Q: What is the target, and how does the starting design sit on it?

A: The target is a bacterial cold shock domain-containing protein, and the binder is a nanobody.

Target sequence: MQGTIQSIRAERGFGFIRDSEGGDVFFHRSALANPDTFNTLEVGMVVEFEPESGPKGARAAKITVIP

Starting nanobody: DVQLVESGGGVVQPGGSLRLSCVASGYYFGVYTMGWYRQAPGKEREKVAHITDEGRTDYADSAKGRFTISRDESKNTVYLQMNSLRPEDTAAYYCRAENPYLGRYYWGQGTLVTVSS

Predicted starting complex, target first:
Amino acid sequence: MQGTIQSIRAERGFGFIRDSEGGDVFFHRSALANPDTFNTLEVGMVVEFEPESGPKGARAAKITVIP
Amino acid sequence: DVQLVESGGGVVQPGGSLRLSCVASGYYFGVYTMGWYRQAPGKEREKVAHITDEGRTDYADSAKGRFTISRDESKNTVYLQMNSLRPEDTAAYYCRAENPYLGRYYWGQGTLVTVSS
């Protein structure tokens, strides 16, 4: 699934993706293939991700930035 | 989609207590600021209480000392414990979710509280 980074809270290690249906999807830095690249994310970047359900609600998994 | 469902409203005598619940679904509950608002007939909707994702609370002056907002992350639920109820607390009570990182708000459908003898 593709979406666009909408917001990033760097000091807390999370952000939100707007998916192709206009929904807002939470992601944590641990969902990146390389979590150390979290600090290089910018609002407006296009990403590919897998939506998943968890005990705390829906979130993005396996996030890859699309150049 | 974000959905908020309130419950726990009803009719109670002055001095009584009620506990409102708001169950949230369709979003990651743990990052939202949650709140309770109320609207009496013929009046504007007003803030009652907020609780941030970090647990910081804020109350309207009319609620301080009588009402307590809390959240249970394991149940995706926010509560309003209302004690020492007065007739002027009679209103429809609404749950609101705020995503402070996107500036978006979501409202529940409301639950009615009536305080009368």
């Amino acid at each position: 699934m593709q979406g666009t980074i909408q917001s990033i809270r760097a000091e807390r290690g999370f952000g939100f993706i707007r998916d192709s249906e206009g929904g807002d999807v939470f992601f944590h830095r641990s969902a990146l293939a390389n979590p150390d690249t979290f600090n290089t994310l910018e609002v407006g970047m296009v990403v590919e991700f897998e939506p998943e359900s968890g005990p705390k609600g829906a979130r993005a998994a396996k996030i890859t930035v699309i150049p | 989609d974000v959905q908020l469902v309130e419950s726990g409203g009803g009719v109670v005598q002055p001095g009584g207590s009620l506990r409102l619940s708001c169950v949230a679904s369709g979003y990651y509950f743990g990052v939202y600021t949650m709140g309770w608002y109320r609207q009496a007939p013929g009046k504007e909707r007003e803030k009652v209480a907020h609780i941030t994702d970090e647990g910081r609370t804020d109350y309207a002056d009319s609620a301080k000392g009588r009402f307590t907002i809390s959240r249970d992350e394991s149940k995706n639920t926010v509560y309003l414990q209302m004690n020492s109820l007065r007739p002027e607390d009679t209103a429809a009570y609404y749950c609101r979710a705020e995503n402070p990182y996107l500036g978006r708000y979501y409202w529940g459908q409301g639950t009615l509280v009536t305080v009368s003898s």

Numbering runs sequentially along each chain, not by an antibody scheme. The structures and binding effects described here are computed, and none is measured.

The nanobody covers strands that display the target's F14, F16 and F26. From CDR1, Y28 lies against the target's F26, K56 and G57, and V31 against F16 and F26. In CDR3, N99, Y101 and L102 gather around the target's F16. Two salt bridges join the binder's D53 to the target's R12 and the binder's R104 to the target's D24.

Q: What happens with D53E in CDR2 and R104I in CDR3?

A: Predicted affinity decreases. The model cannot place this variant reliably, so its contacts are unknown. Both original residues form salt bridges. Glutamate keeps the charge that faces the target's R12 but changes its reach, while isoleucine cannot pair with the target's D24, though it removes a like charge near R18. Either mutation could be responsible.

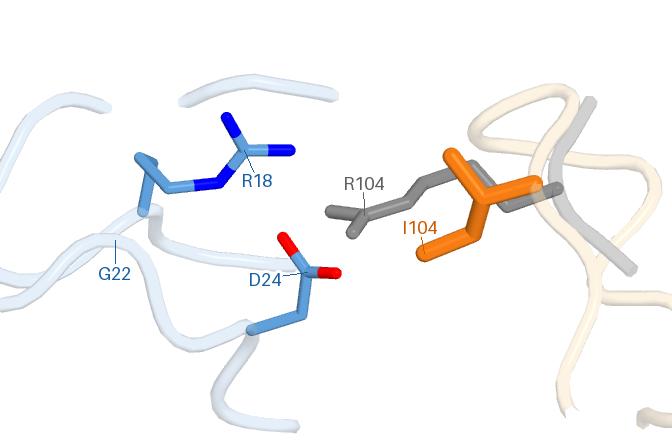
R104I beside the target's R18, G22 and D24, with the old side chain gray, the new one orange and target residues blue. In every panel, a dashed line is a polar contact in that particular model; the description keeps to bonds found in a majority of the models.

Q: What about Y28K, in CDR1?

A: This variant is predicted to bind more weakly than the start, and its position on the target is uncertain. Tyrosine lays a broad ring against the target's F26, K56 and G57. A thin, flexible lysine probably covers that surface poorly, and it would bring a positive charge near K56.

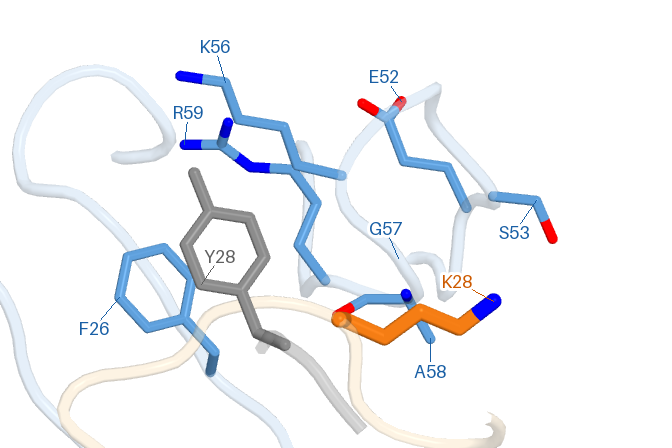
Y28K laid onto the earlier pose, near the target's F26, K56, G57 and R59.

Q: And Y32F, in the same loop?

A: Predicted affinity is essentially unchanged, so the start remains the best design so far. The binder's Y32 only grazes the target's F16, and phenylalanine makes no consistent contact. The hydroxyl seems to contribute little here.

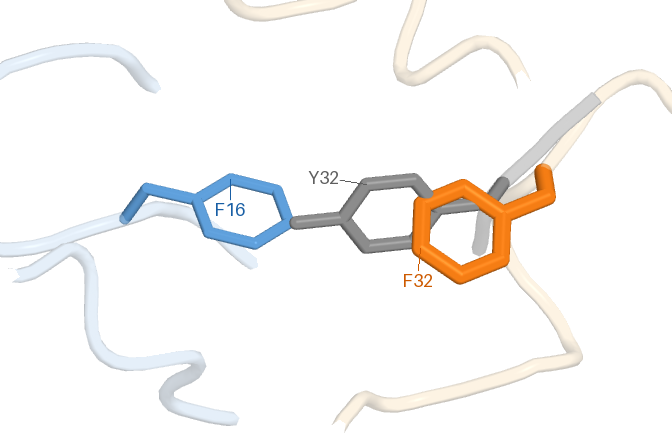
Y32F beside the target's F16.

Q: How does V31N fare with Y106L in CDR3?

A: The variant is less likely to bind, by the model, which finds no dependable pose. Valine rests on the target's F16 and F26, and a polar amide may suit those rings less well. The binder's Y106 merely brushes the target's D24, but its share of the loss cannot be separated out.

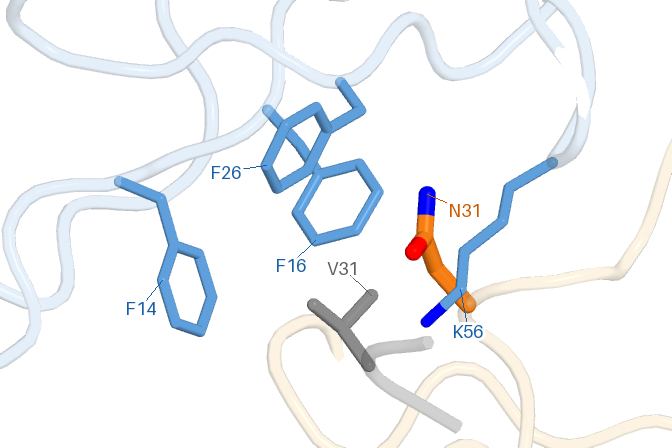
V31N among the target's F14, F16, F26 and K56.

Q: What does Y28N do?

A: It is predicted to weaken binding, and no clear binding arrangement emerges. Asparagine is neutral but too short to replace the ring against the target's F26, which suggests that lysine's problem is more than its charge.

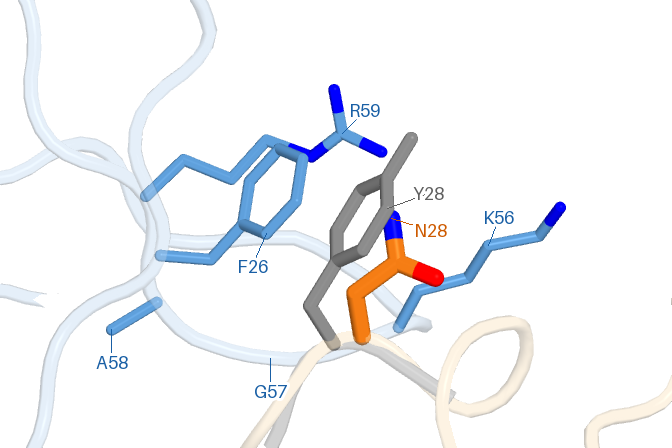
Y28N near the target's F26, K56, G57 and R59.

Q: And a negative charge there, with Y28E?

A: Predicted affinity decreases, again without a settled pose. Glutamate could in principle pair with the target's K56, but any such attraction apparently fails to make up for the missing aromatic surface.

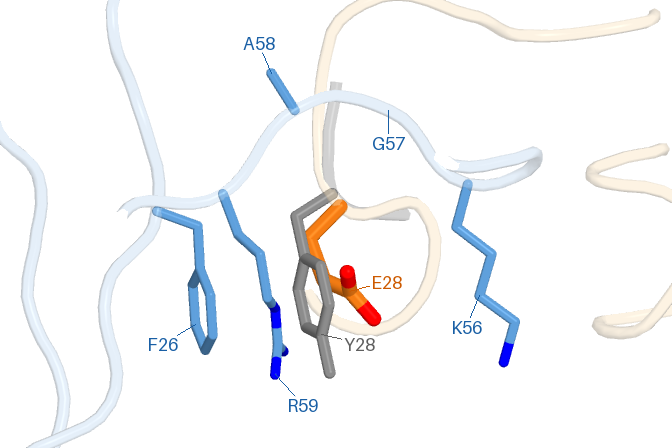
Y28E near the target's F26, K56, G57 and R59.

Q: What comes of Y27N and V31T together in CDR1?

A: This variant is predicted to bind more tightly and becomes the best design so far, so both mutations carry forward. Where Y27 only skims the target's K56 and G57, N27 hydrogen-bonds to the backbone of the target's D24. Threonine keeps valine's compact, branched shape and touches the target's F14 and F26 instead of F16 and F26.

The loop also gains backbone-to-backbone hydrogen bonds, from the binder's G26 and Y28 to the target's A58 and from the binder's F29 to the target's K56. Better seating of the whole loop may explain the gain, though neither mutation can be credited alone.

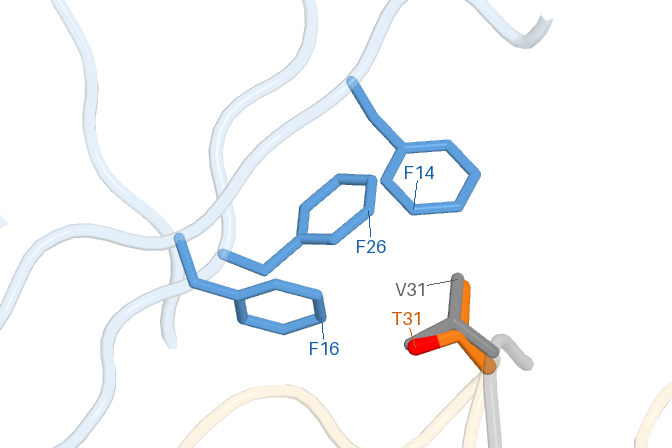
V31T beside the target's F14, F16 and F26.

Q: What does N99Y in CDR3 do to that design?

A: Predicted affinity decreases sharply, and the model loses track of where the nanobody sits. The small N99 rests on the target's F16, as does the binder's Y101. A second large ring may crowd that spot.

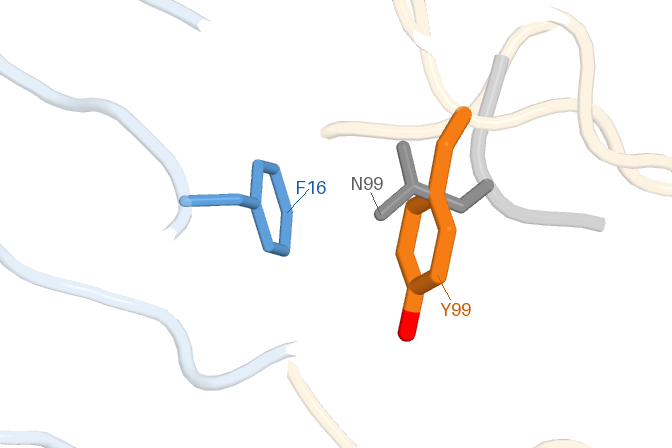
N99Y beside the target's F16.

Q: How about Y28H with Y106W?

A: The pair is predicted to weaken binding and leaves the pose unresolved. The binder's Y28 now lies against the target's F26, K56 and R59, and histidine offers a smaller, more polar ring for that job. Tryptophan also adds bulk where Y106 hardly reaches the target's D24, so the cause is ambiguous.

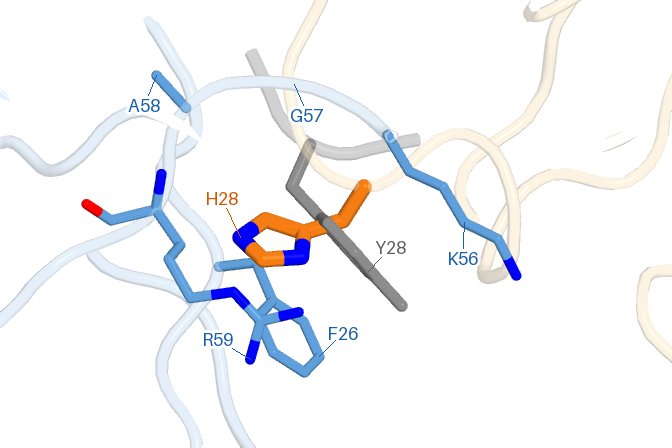
Y28H laid onto the earlier pose, near the target's F26, K56 and R59.

Q: What is the effect of Y101E in CDR3?

A: The variant is more likely to bind, by the model, and is now the best design so far. Tyrosine packs against the target's R9, F14 and F16 and hydrogen-bonds to R12. Glutamate gives up that hydrogen bond but forms a salt bridge with R9 while still touching both phenylalanines. The binder's Y32 also settles against the target's F16. A negative charge appears to suit this arginine-rich edge better than a ring does.

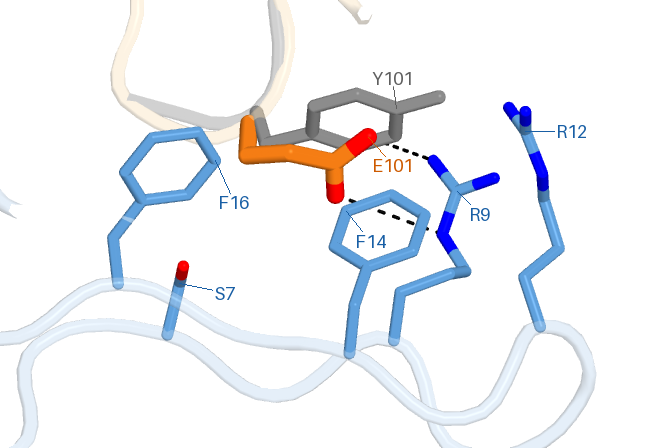
Y101E among the target's R9, R12, F14 and F16.

Q: What does N99Y do with E101 in place?

A: Predicted affinity increases, making this the best design so far. Asparagine touches only the target's F16, whereas tyrosine packs against S7, R9 and F16 and hydrogen-bonds to S7.

The pose shifts as well. The binder's G26 and Y28 lose their backbone bonds to the target's A58, and N27 trades its bond to the target's D24 for contact with G57. The binder's Y28 gains hydrogen bonds to the backbone of the target's K56 and G57.

Only Y101E separates this from the earlier N99Y variant, so the value of tyrosine depends on its neighbor. Removing the ring at 101 plausibly makes room for one at 99.

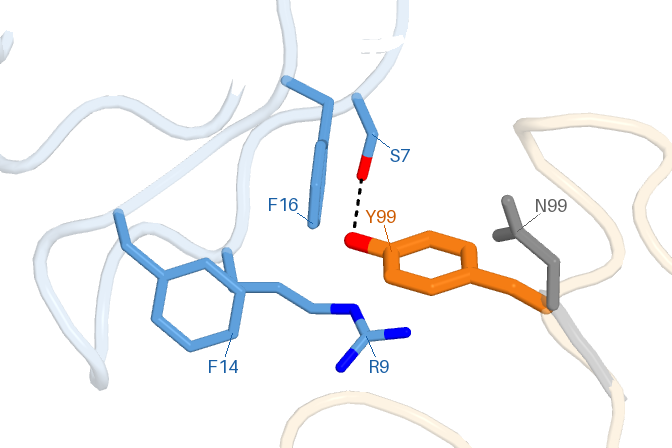
N99Y near the target's S7, R9, F14 and F16, with the old binder laid onto the new pose.

Q: What about E54D in CDR2 together with Y99D?

A: This variant is predicted to bind far more weakly, with no trustworthy pose. The binder's E54 leans on the target's R12, close to the like-charged E11, and aspartate shortens it without removing the charge. At 99, aspartate cannot reproduce the ring's packing on the target's S7, R9 and F16. That seems the larger disruption, but the two are not separated.

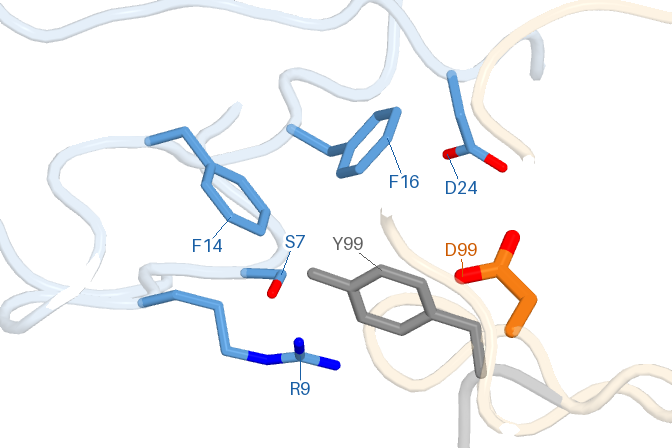
Y99D laid onto the earlier pose, near the target's S7, R9 and F16.

Q: And Y99H on its own?

A: Predicted affinity decreases steeply, and the nanobody's placement becomes unclear. Histidine keeps a ring, but a shorter, more polar one that probably cannot both cover the target's F16 and reach S7 as tyrosine does.

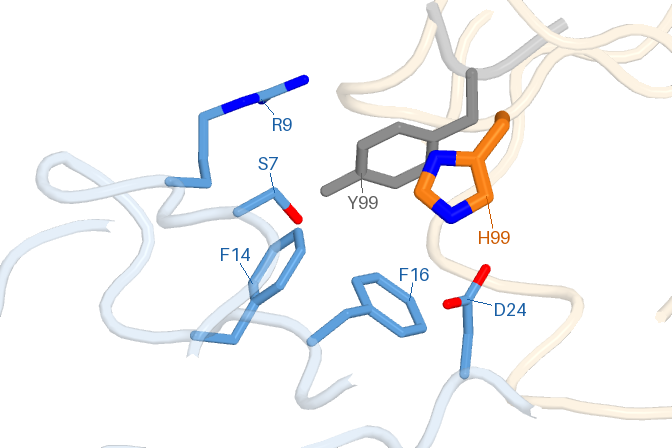
Y99H near the target's S7, R9, F14 and F16.

Q: What if N27Y and Y99N restore two starting residues?

A: The variant is much less likely to bind, by the model, and has no well-defined pose. Position 27 puts a bulky ring where asparagine meets the target's G57, while 99 gives up the tyrosine that spans the target's S7, R9 and F16. Each reverses a mutation from an improved design, and both may contribute.

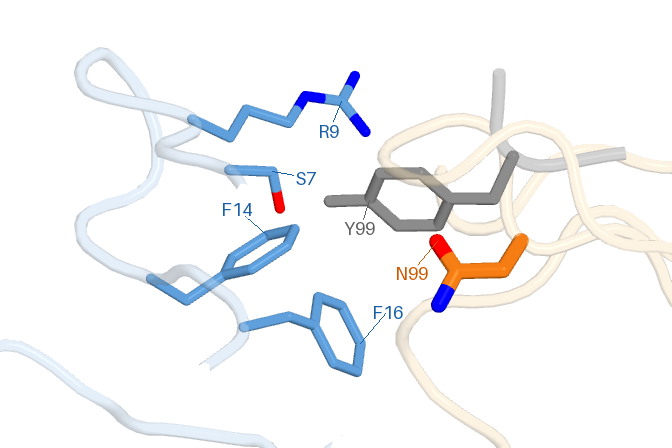
Y99N near the target's S7, R9, F14 and F16.

Q: How do Y28W and F29L fare in CDR1?

A: They are predicted to strengthen binding, and both carry forward into the new best design so far. Tryptophan keeps tyrosine's contacts with the target's F26, K56 and G57, including the backbone bond to K56, and extends to F16. Its other hydrogen bond goes to the backbone of the target's A58 instead of G57. Neither residue at 29 makes a lasting contact with the target. The larger ring is thus the likelier cause, although F29L could help by reshaping the loop.

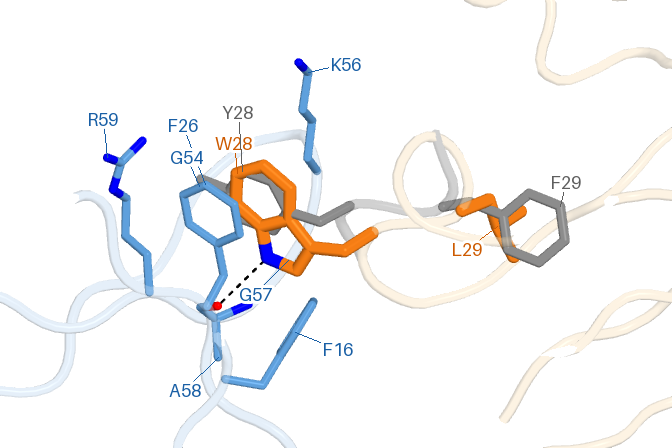
Y28W and F29L with the target's F16, F26, K56, G57 and A58.

Q: What happens with T31R?

A: It is predicted to weaken binding greatly, and the model cannot settle on a complex. Threonine now tucks against the target's F14 and F16. Arginine can stack on aromatic rings, but it is probably too long for this spot and adds positive charge to a face that already has several basic residues.

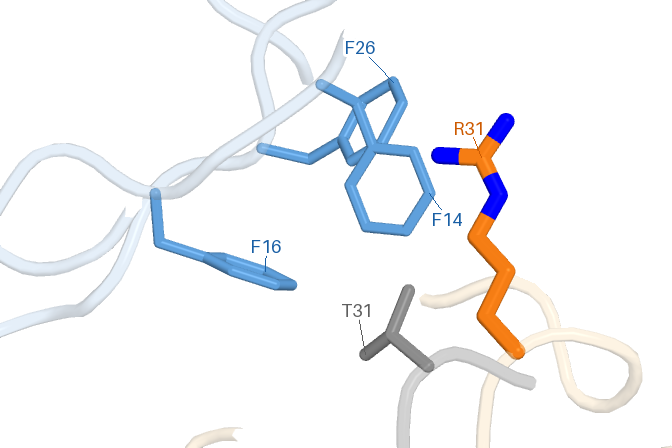
T31R beside the target's F14, F16 and F26.

Q: And N27D combined with D53Q?

A: Predicted affinity decreases by a wide margin, leaving the pose in doubt. The binder's D53 now forms salt bridges with both R9 and R12 of the target, which neutral glutamine cannot do. N27D adds a charge beside the target's G57, which has no side chain to pair with it. The loss of the salt bridges is a plausible cause, but it is not isolated.

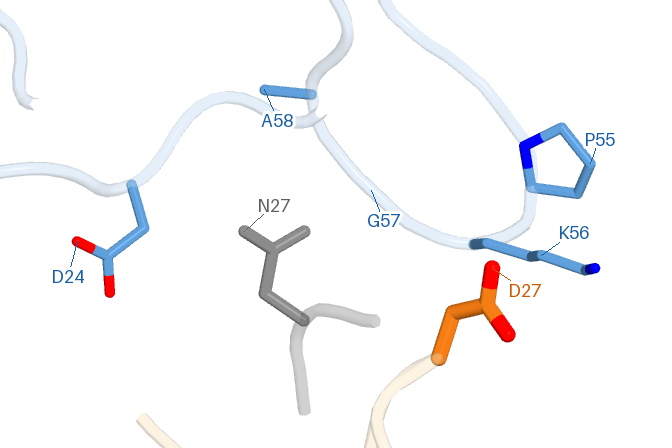
N27D laid onto the earlier pose, near the target's D24, K56, G57 and A58.

Q: What does Y99L do?

A: The variant is predicted to bind more weakly, though it keeps a defined pose. Leucine still packs on the target's F16 but loses S7 and R9. The binder's L102 also loses its contact with the target's S7 and its backbone hydrogen bond to R18.

In exchange, the binder's W28 reaches the target's A58 and R59, E101 touches the target's S7, and R104 moves away from the target's like-charged R18. These gains apparently fall short, suggesting that hydrophobic packing does only part of tyrosine's job.

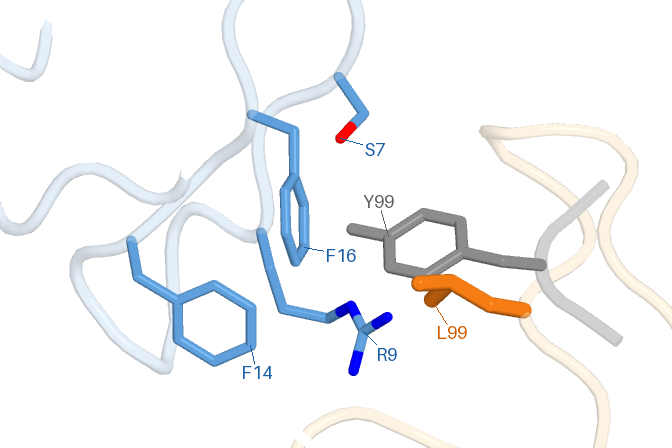
Y99L near the target's S7, R9, F14 and F16.

Q: What about N27H with Y99E?

A: This variant is far less likely to bind, by the model, and no reliable arrangement appears. Histidine enlarges the residue against the target's G57. Glutamate removes the ring from the target's S7, R9 and F16 and sets a second negative charge near the binder's E101. Either mutation may matter, though the result fits the other replacements of Y99.

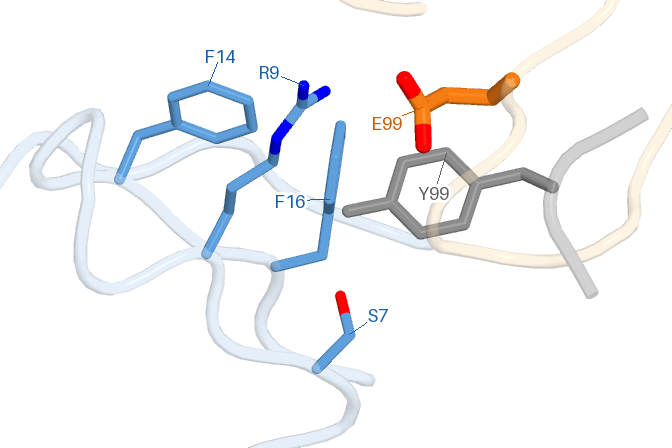
Y99E near the target's S7, R9, F14 and F16.

Q: Which design is best overall?

A: It is the one carrying Y27N, Y28W, F29L, V31T, N99Y and Y101E. It is predicted to bind far more tightly than the start, and the model is confident about its interface.

Final nanobody: DVQLVESGGGVVQPGGSLRLSCVASGNWLGTYTMGWYRQAPGKEREKVAHITDEGRTDYADSAKGRFTISRDESKNTVYLQMNSLRPEDTAAYYCRAEYPELGRYYWGQGTLVTVSS

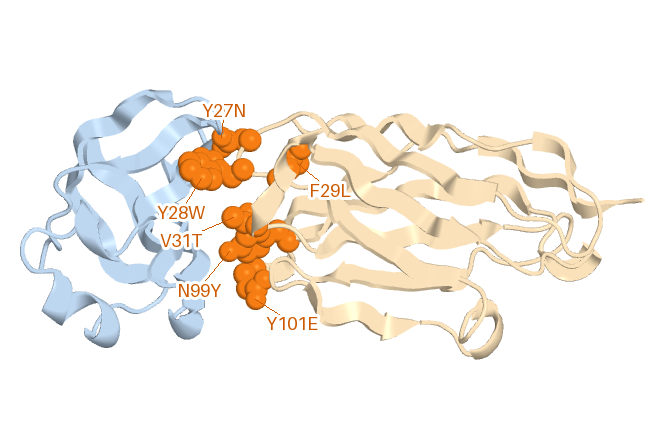
The final complex, with the target pale blue, the binder pale orange and side chains that differ from the start as orange spheres.

Q: What does this target want from a binder?

A: The predictions favor covering its exposed phenylalanines and meeting the charges around them. Binder position 28 calls for a large aromatic, with tryptophan spanning the target's F16, F26, K56 and G57. The best design flanks it with asparagine at 27 and a compact threonine at 31. Position 99 favors tyrosine, reaching from the target's F16 to S7, provided 101 is glutamate rather than another tyrosine.

The binder's E101 and D53 supply negative charge for the target's R9, and D53 also pairs with R12. On the other side, the binder's L102 packs on the target's F16 and R104 pairs with D24, though neither is tested alone.

The predictions argue against small or charged residues at 28, arginine at 31, tyrosines at both 99 and 101, and replacing Y99 once it sits beside E101. More tentatively, they also argue against disturbing the salt bridges at 53 and 104.